The target is an ASCH domain-containing protein from Bdellovibrionales.

Target sequence: MKIGLYLDQVAMHILNRGIFVSCEPVDRIESAQPGLVDERLSEVGMVYLVCDTEKEIQGKAKLTDAFITTYGDPDPIMLEHMGFKDKPERFKTEYAGLFKHQFPEDPLMDETELFVCIYEPVKDS

Starting nanobody: QVQLVESGGGLVQAGGSLRLSCAASERPDDGSRMGWFRQAPGKEREFVAAISWFSDDTDYADSVKGRFTISRDNNKNTISLQMNSLKPEDTAVYYCAAAFGFTFGPSEEDFDHWGQGTQVTVSS

The two are predicted to dock like this:
Amino acid sequence: MKIGLYLDQVAMHILNRGIFVSCEPVDRIESAQPGLVDERLSEVGMVYLVCDTEKEIQGKAKLTDAFITTYGDPDPIMLEHMGFKDKPERFKTEYAGLFKHQFPEDPLMDETELFVCIYEPVKDS
Amino acid sequence: QVQLVESGGGLVQAGGSLRLSCAASERPDDGSRMGWFRQAPGKEREFVAAISWFSDDTDYADSVKGRFTISRDNNKNTISLQMNSLKPEDTAVYYCAAAFGFTFGPSEEDFDHWGQGTQVTVSS
């Protein structure tokens, strides 16, 4: 079991009701914590302690999949879990809106790499 | 915790129109979308329409496409549902719902917060 998957309130709400999918530009992850993408890719199957931003433990989650995709050709597995099954253009429209909100000065291009992690909640017994 | 309050329900003759509103108690800055579900007596609650916070994209159930229009007012933290060409089968309690995060499925499980509902009755 690995210590610390730090989630904000929105991500925790999603995980509490089911599968949580993170989808972030590779360059932003690597700028904040170099090597994290490779580390997470090697940790598929691991269980994490889930913590809020005040570092209080909220539960456990299993990393069930991790991969790199692109904005211009998004992975069908990611699309399905996010509610965009067979709708890649719909994903691109919504993600562009989110990206513009979060990073208003940065370009979003078809070749922009996105790091995808899929987590399932683990019930304590 | 966000609270959702519906208004605008009532009794209307078939072919008529109603406009529902839903006010959210907090700004949905981290919300992916808001929408409407409805539940007729003896039936399961079903998706009606939703509008994205991140874009202007909308989703509609097939049964209401072309008759219902969802819209939002960012300044008032509200969404509205314009219901035209109403039919008796549109009779239901209509619930406002909000989803947070980047999740866009049409199921009840994809929405986090719910209003108390407003009754819409369409007479023949």
């Amino acid at each position: 079991m690995k210590i610390g998957l730090y989630l904000d309130q929105v991500a925790m709400h999603i995980l509490n009701r089911g599968i949580f999918v993170s989808c972030e530009p590779v360059d932003r992850i690597e700028s904040a914590q170099p090597g994290l993408v490779d580390e997470r890719l090697s940790e598929v199957g691991m269980v994490y302690l889930v913590c809020d931003t005040e570092k209080e433990i909220q539960g456990k989650a299993k990393l069930t999949d991790a991969f790199i995709t692109t904005y211009g050709d998004p992975d069908p597995i990611m699309l399905e879990h996010m509610g965009f099954k067979d709708k890649p253009e719909r994903f691109k429209t919504e993600y562009a809106g989110l990206f513009k909100h979060q990073f208003p000065e940065d370009p979003l291009m078809d070749e922009t790499e996105l790091f995808v992690c899929i987590y399932e909640p683990v019930k304590d017994s | 915790q966000v609270q959702l309050v519906e208004s605008g329900g009532g009794l209307v003759q078939a072919g008529g129109s109603l406009r529902l509103s839903c006010a959210a108690s907090e700004r949905p800055d981290d919300g992916s979308r808001m929408g409407w579900f409805r539940q007729a007596p003896g039936k399961e609650r079903e998706f009606v329409a939703a509008i994205s916070w991140f874009s202007d994209d909308t989703d509609y159930a097939d049964s209401v496409k072309g008759r219902f229009t969802i819209s939002r007012d960012n300044n008032k933290n509200t969404i509205s549902l314009q219901m035209n060409s109403l039919k008796p089968e549109d009779t239901a309690v209509y619930y406002c719902a909000a989803a947070f995060g980047f999740t866009f499925g049409p199921s009840e499980e994809d929405f986090d917060h719910w209003g108390q509902g407003t009754q819409v009755t369409v007479s023949s």

All structures and binding outcomes here come from computation, not from measurement.

## Candidate 1

Changing the binder's aspartate 30 to phenylalanine and glycine 101 to tryptophan is predicted to be harmful. In the starting design, which remains the parent, Asp30 rests against target Val10, and Gly101 grazes target Val10 and Ile14. The candidate cannot be placed reliably on the target, so its contacts offer no explanation.

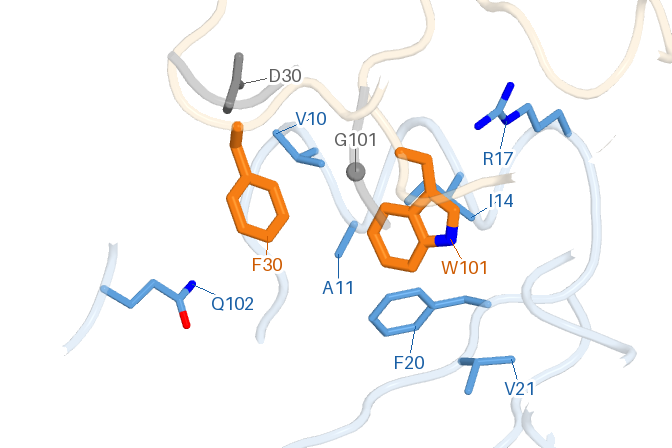
Glycine 101 to tryptophan and aspartate 30 to phenylalanine, overlaid on the parent's pose, with old side chains gray, new ones orange and target residues, including Val10, Ile14 and Phe20, blue. Each close-up shows one of several predicted models, with close polar atoms joined by dashes; some don't hold up in repeat predictions, and the text doesn't count them.

## Candidate 2

Aspartate 30 to arginine, aspartate 59 to tyrosine, glycine 105 to tyrosine and aspartate 112 to tyrosine give a large predicted loss. The parent's Asp59 and Asp112 form salt bridges with target Arg90 and Arg17, respectively. Neutral tyrosine cannot replace those charge pairs, a plausible cost, though the candidate's placement is too uncertain to tell.

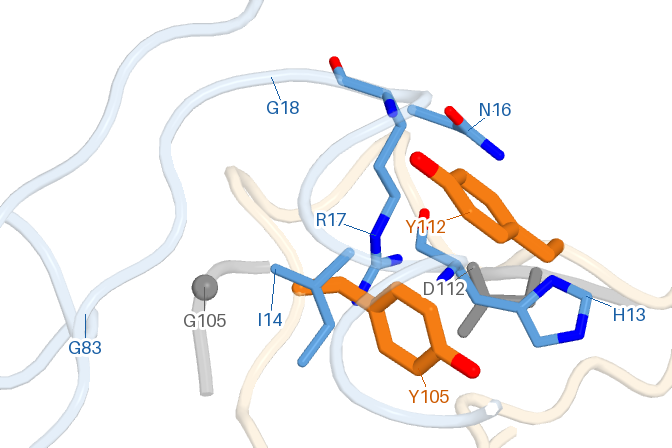
Aspartate 112 to tyrosine and glycine 105 to tyrosine, overlaid on the parent's pose, with target His13, Arg17 and Gly83.

## Candidate 3

With aspartate 30 to glycine, phenylalanine 54 to arginine, serine 55 to asparagine and aspartate 110 to asparagine, the nanobody is predicted to bind much more weakly. No dependable pose emerges. The parent's Phe54 covers target Gly97 and Leu98, a nonpolar patch that probably suits arginine poorly. The edits also put hydrogen bonds to target Glu94 and Arg17 at risk.

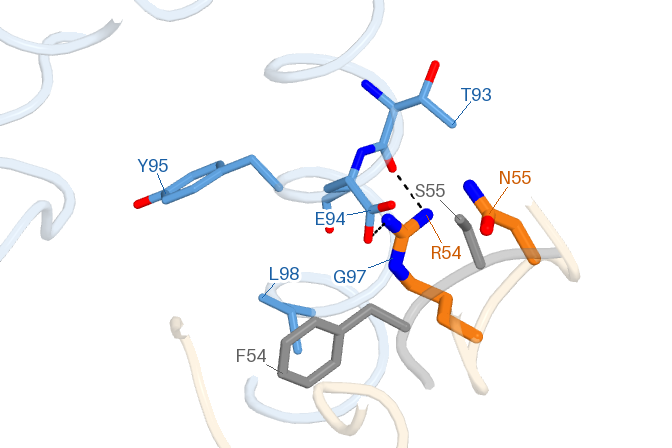
Phenylalanine 54 to arginine and serine 55 to asparagine, with target Glu94, Gly97 and Leu98.

## Candidate 4

Glycine 101 to phenylalanine and phenylalanine 104 to glycine are predicted to be helpful, and this becomes the parent. Where Gly101 made only glancing contact, the new ring lies against target Gln9, His13 and Phe20. Binder position 104 gives up packing on target Phe84 and Glu94 but keeps its backbone hydrogen bond to Met82, which needs no side chain. Binder Arg33 also gains a salt bridge to target Glu94. A ring may be more useful at 101 than at 104, but neither edit is tested alone.

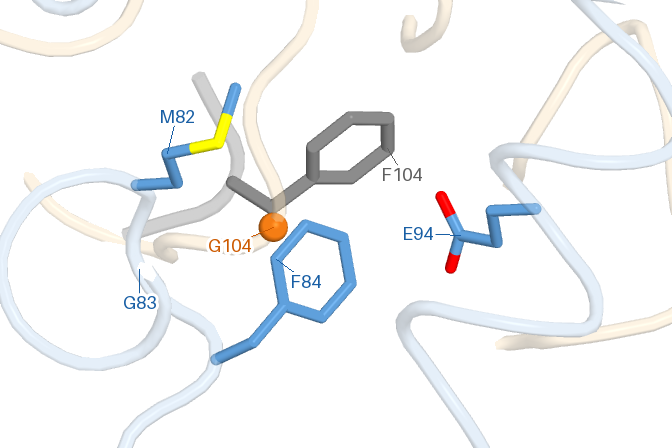
Phenylalanine 104 to glycine, with target Met82, Phe84 and Glu94.

## Candidate 5

Aspartate 57 to isoleucine and phenylalanine 100 to isoleucine are predicted to be harmless, with no gain to carry forward. Binder position 57 loses its salt bridge to target Arg90 but escapes the like charge of Glu94, and packs against both and Thr93. Binder Ile100 reaches target Val10 and His13, while binder Phe101 slips off His13 and Phe20. These exchanges may cancel.

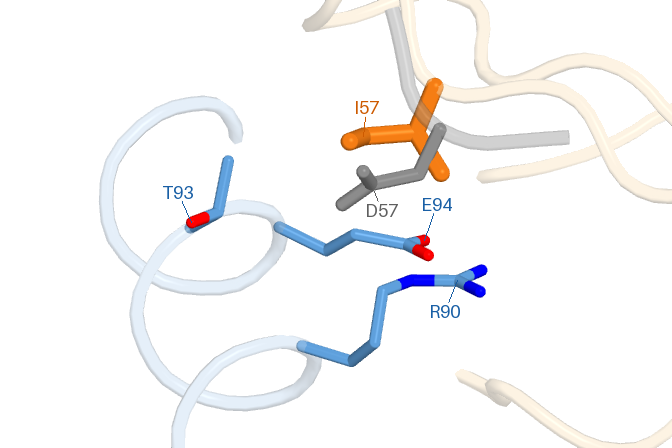
Aspartate 57 to isoleucine, with target Arg90, Thr93 and Glu94.

## Candidate 6

Aspartate 30 to asparagine with phenylalanine 100 to isoleucine brings a predicted gain, and both edits are kept. Binder Asn30 preserves a hydrogen bond to target Gln102 without carrying a charge. Binder Ile100 meets target Gln9, where the parent's phenylalanine has no consistent partner. Since Ile100 also appears in candidate 5, the difference may lie at position 30 or 57.

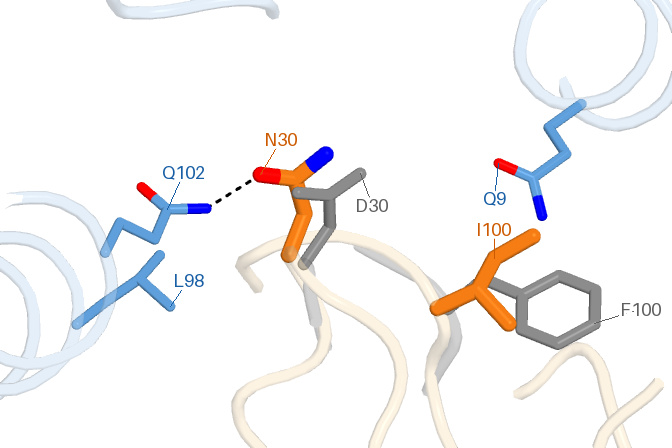
Aspartate 30 to asparagine and phenylalanine 100 to isoleucine, with target Gln9, Leu98 and Gln102.

## Candidate 7

After serine 32 to alanine and aspartate 57 to isoleucine, the nanobody is predicted to bind worse. Its Ile57 again lies along target Arg90, Thr93 and Glu94, while its Ser52 loses packing on Glu94 and its Ser55 loses a hydrogen bond there. Binder position 32 has no lasting target contact in either form, so any cost of alanine is probably indirect.

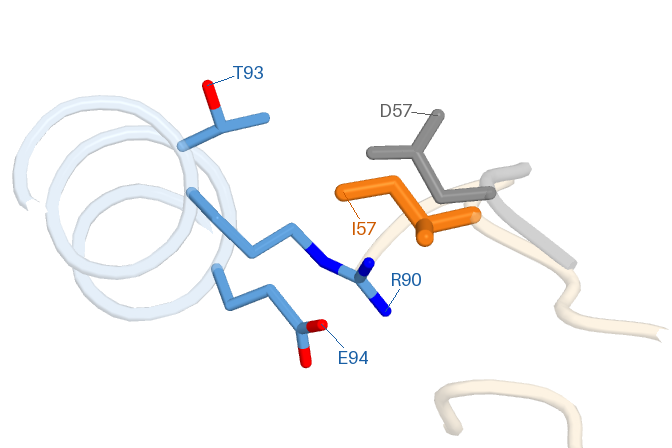
Aspartate 57 to isoleucine, with the parent overlaid on the new pose beside target Arg90, Thr93 and Glu94.

## Candidate 8

Serine 55 to valine and aspartate 57 to isoleucine are predicted to be tolerated, leaving the parent in place. Valine has no hydroxyl, so binder position 55 exchanges its hydrogen bond to target Glu94 for packing. Binder Ile57 repeats its earlier contacts. This helix seems to accept nonpolar neighbours, perhaps because even charged side chains have hydrocarbon stems.

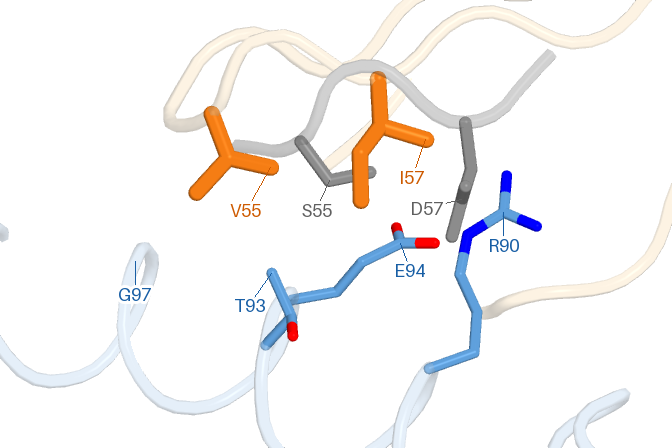
Aspartate 57 to isoleucine and serine 55 to valine, with target Arg90, Thr93 and Glu94.

## Candidate 9

Phenylalanine 54 to tyrosine, aspartate 59 to glutamine, phenylalanine 101 to leucine and glycine 105 to asparagine leave predicted binding about level, and none is retained. Binder Tyr54 adds contact with target Glu94, and binder Asn105 hydrogen-bonds to the backbone of target His81. Possibly offsetting this, binder Gln59 forfeits the salt bridge to target Arg90, and the smaller Leu101 keeps only target Phe20 as a partner.

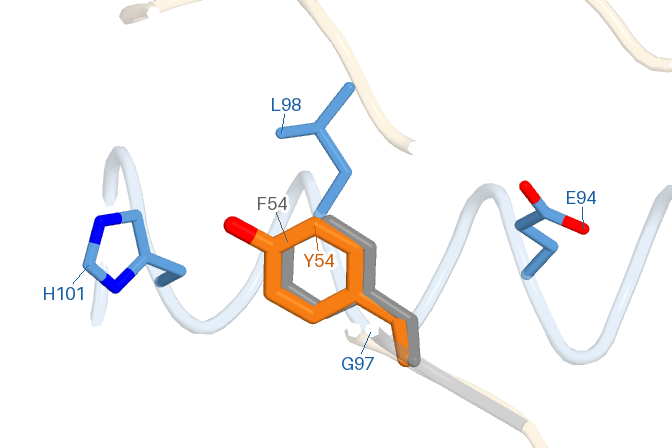
Phenylalanine 54 to tyrosine, with target Glu94, Gly97, Leu98 and His101.

## Candidate 10

Carrying serine 55 to valine, aspartate 57 to isoleucine, phenylalanine 102 to leucine and proline 106 to aspartate, this candidate is predicted to bind more tightly and becomes the parent. The first two edits are neutral in candidate 8, which points toward the latter two. Binder Leu102 sits among target Met82, Phe84, Phe91, Glu94 and Tyr95, giving up only Leu98. It may fit this largely hydrophobic pocket more comfortably than a rigid ring. Binder position 106 stays clear of the target, though it could influence loop shape.

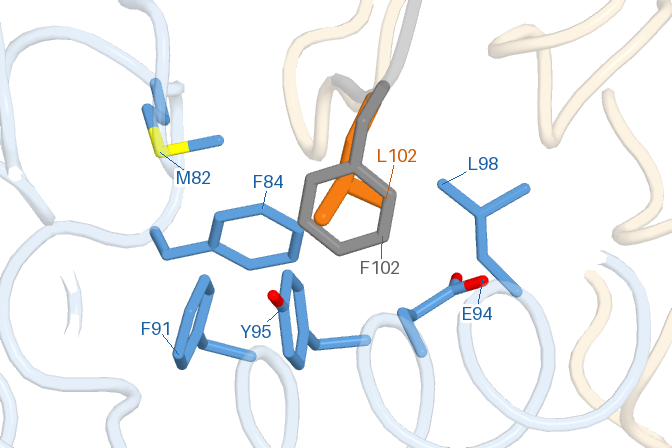
Phenylalanine 102 to leucine, with target Met82, Phe84, Phe91 and Tyr95.

## Candidate 11

Phenylalanine 54 to leucine, isoleucine 100 to arginine, glycine 104 to aspartate and aspartate 112 to valine are predicted to be severely damaging. In the parent, Ile100 and Asp112 both engage target His13, and Gly104 bonds to the backbone of target Met82. Valine cannot make aspartate's side-chain hydrogen bond, and the new charges may fit badly, but without a trustworthy pose the cause stays open.

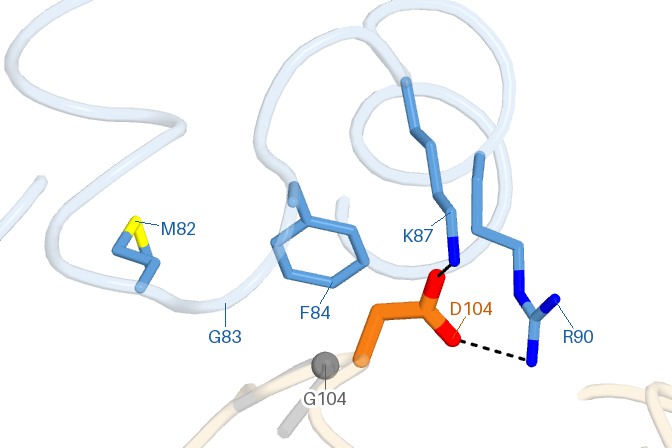
Glycine 104 to aspartate, with target Met82, Gly83 and Phe84.

## Candidate 12

Proline 28 to threonine and alanine 99 to lysine are predicted to be advantageous, and both carry forward. Binder Thr28 only brushes target Gln9, and position 99 has no stable target contact before or after. Binder Arg33 regains the salt bridge to target Glu94 that it loses in candidate 10. The edited residues' contacts explain little, so the effect may be indirect.

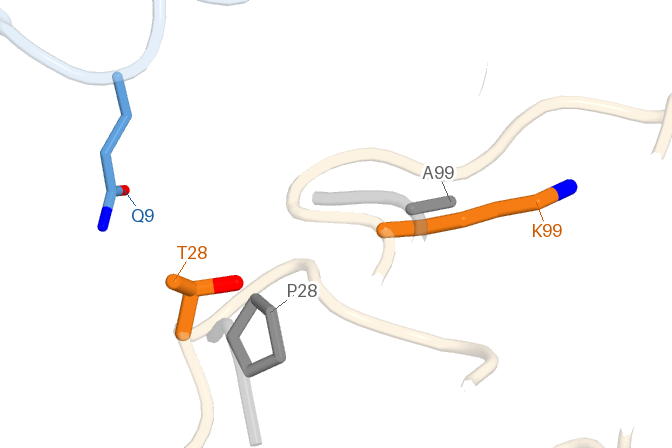
Proline 28 to threonine and alanine 99 to lysine, with target Gln9.

## Candidate 13

Isoleucine 100 to valine and leucine 102 to proline produce a large predicted loss. Binder Pro102 touches only target Leu98, leaving the pocket that leucine fills. Binder Val100 loses target Gln9 and His13 and merely skims Val10. The vacated pocket is a likely cause, and proline's constrained backbone may also distort the loop, though the edits are not separated.

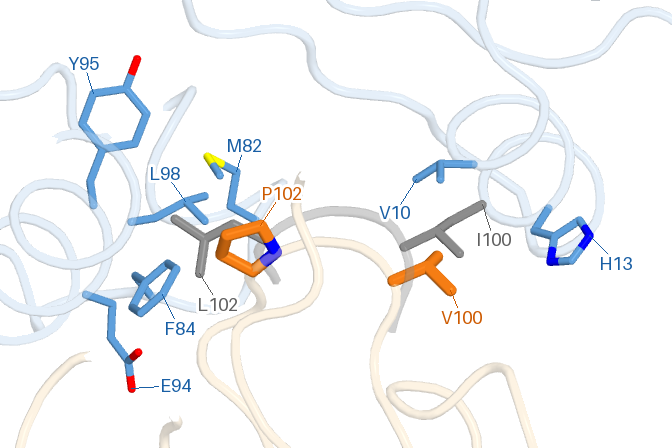
Leucine 102 to proline and isoleucine 100 to valine, with target Val10, His13, Phe84 and Leu98.

## Candidate 14

With phenylalanine 101 to tyrosine and glycine 104 to tyrosine, the nanobody is predicted to bind far worse. Its Tyr101 shifts from target Gln9, Val10 and His13 toward Ile14, Val21 and Met82, hydrogen-bonding to Val21's backbone. Its Tyr104 keeps the backbone bond and adds packing on target Gly83, Phe84, Lys87 and Arg90. Yet binder Arg33 and Ser52 lose their polar links to target Glu94, suggesting that the added bulk displaces more useful interactions.

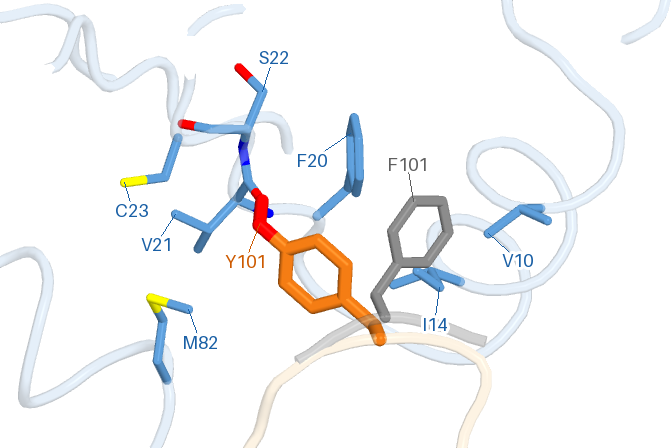
Phenylalanine 101 to tyrosine, with target Ile14, Phe20, Val21 and Met82.

## Candidate 15

Arginine 33 to asparagine and phenylalanine 54 to tryptophan are predicted to be harmful. The larger ring finds no new partners beyond target Gly97, Leu98 and His101. Binder Asn33 replaces a salt bridge to target Glu94 with a hydrogen bond, and binder Ser52 loses its own bond there. A looser hold on Glu94 may contribute.

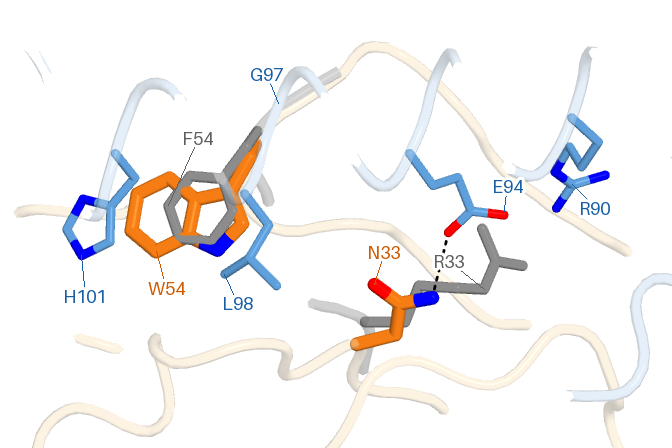
Phenylalanine 54 to tryptophan and arginine 33 to asparagine, with target Glu94, Leu98 and His101.

## What the target wants

Candidate 12 is the best design overall, predicted to bind far better than the start.

Final sequence: QVQLVESGGGLVQAGGSLRLSCAASERTDNGSRMGWFRQAPGKEREFVAAISWFVDITDYADSVKGRFTISRDNNKNTISLQMNSLKPEDTAVYYCAAKIFLTGGDSEEDFDHWGQGTQVTVSS

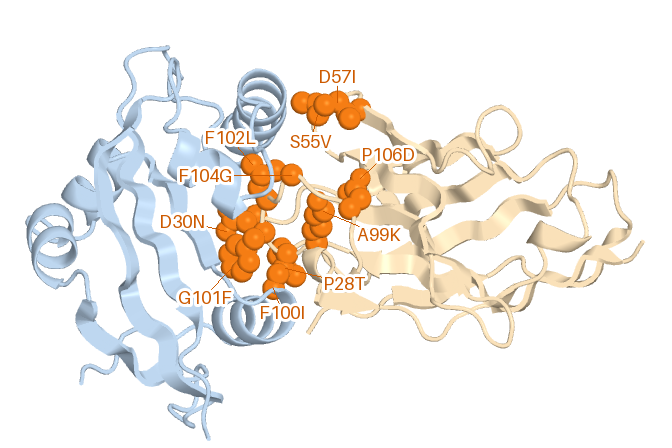
The final complex, with the target pale blue, the binder pale orange and side chains that differ from the start as orange spheres.

The predictions favor a hydrophobic centre in the binder's CDR3 loop: isoleucine at 100 against target Gln9 and His13, phenylalanine at 101 reaching target Phe20, and leucine at 102 in the target pocket of Met82, Phe84, Phe91 and Tyr95. Glycine at 104 suffices for the backbone bond to target Met82.

Around this centre, they favor phenylalanine at binder position 54 over target Gly97 and Leu98, and accept branched nonpolar residues at 55 and 57. Polar partners complete the interface: binder Asn30 for target Gln102, binder Arg33 and Ser52 for target Glu94, binder Asp59 for target Arg90, and binder Asp110 and Asp112 for the target helix bearing His13 and Arg17.

The disfavored designs include those with proline at binder position 102, tyrosines at both 101 and 104, arginine at 54 or 100, or replacements for the aspartates at 110 and 112. Because every candidate combines edits, these preferences for individual positions remain inferences.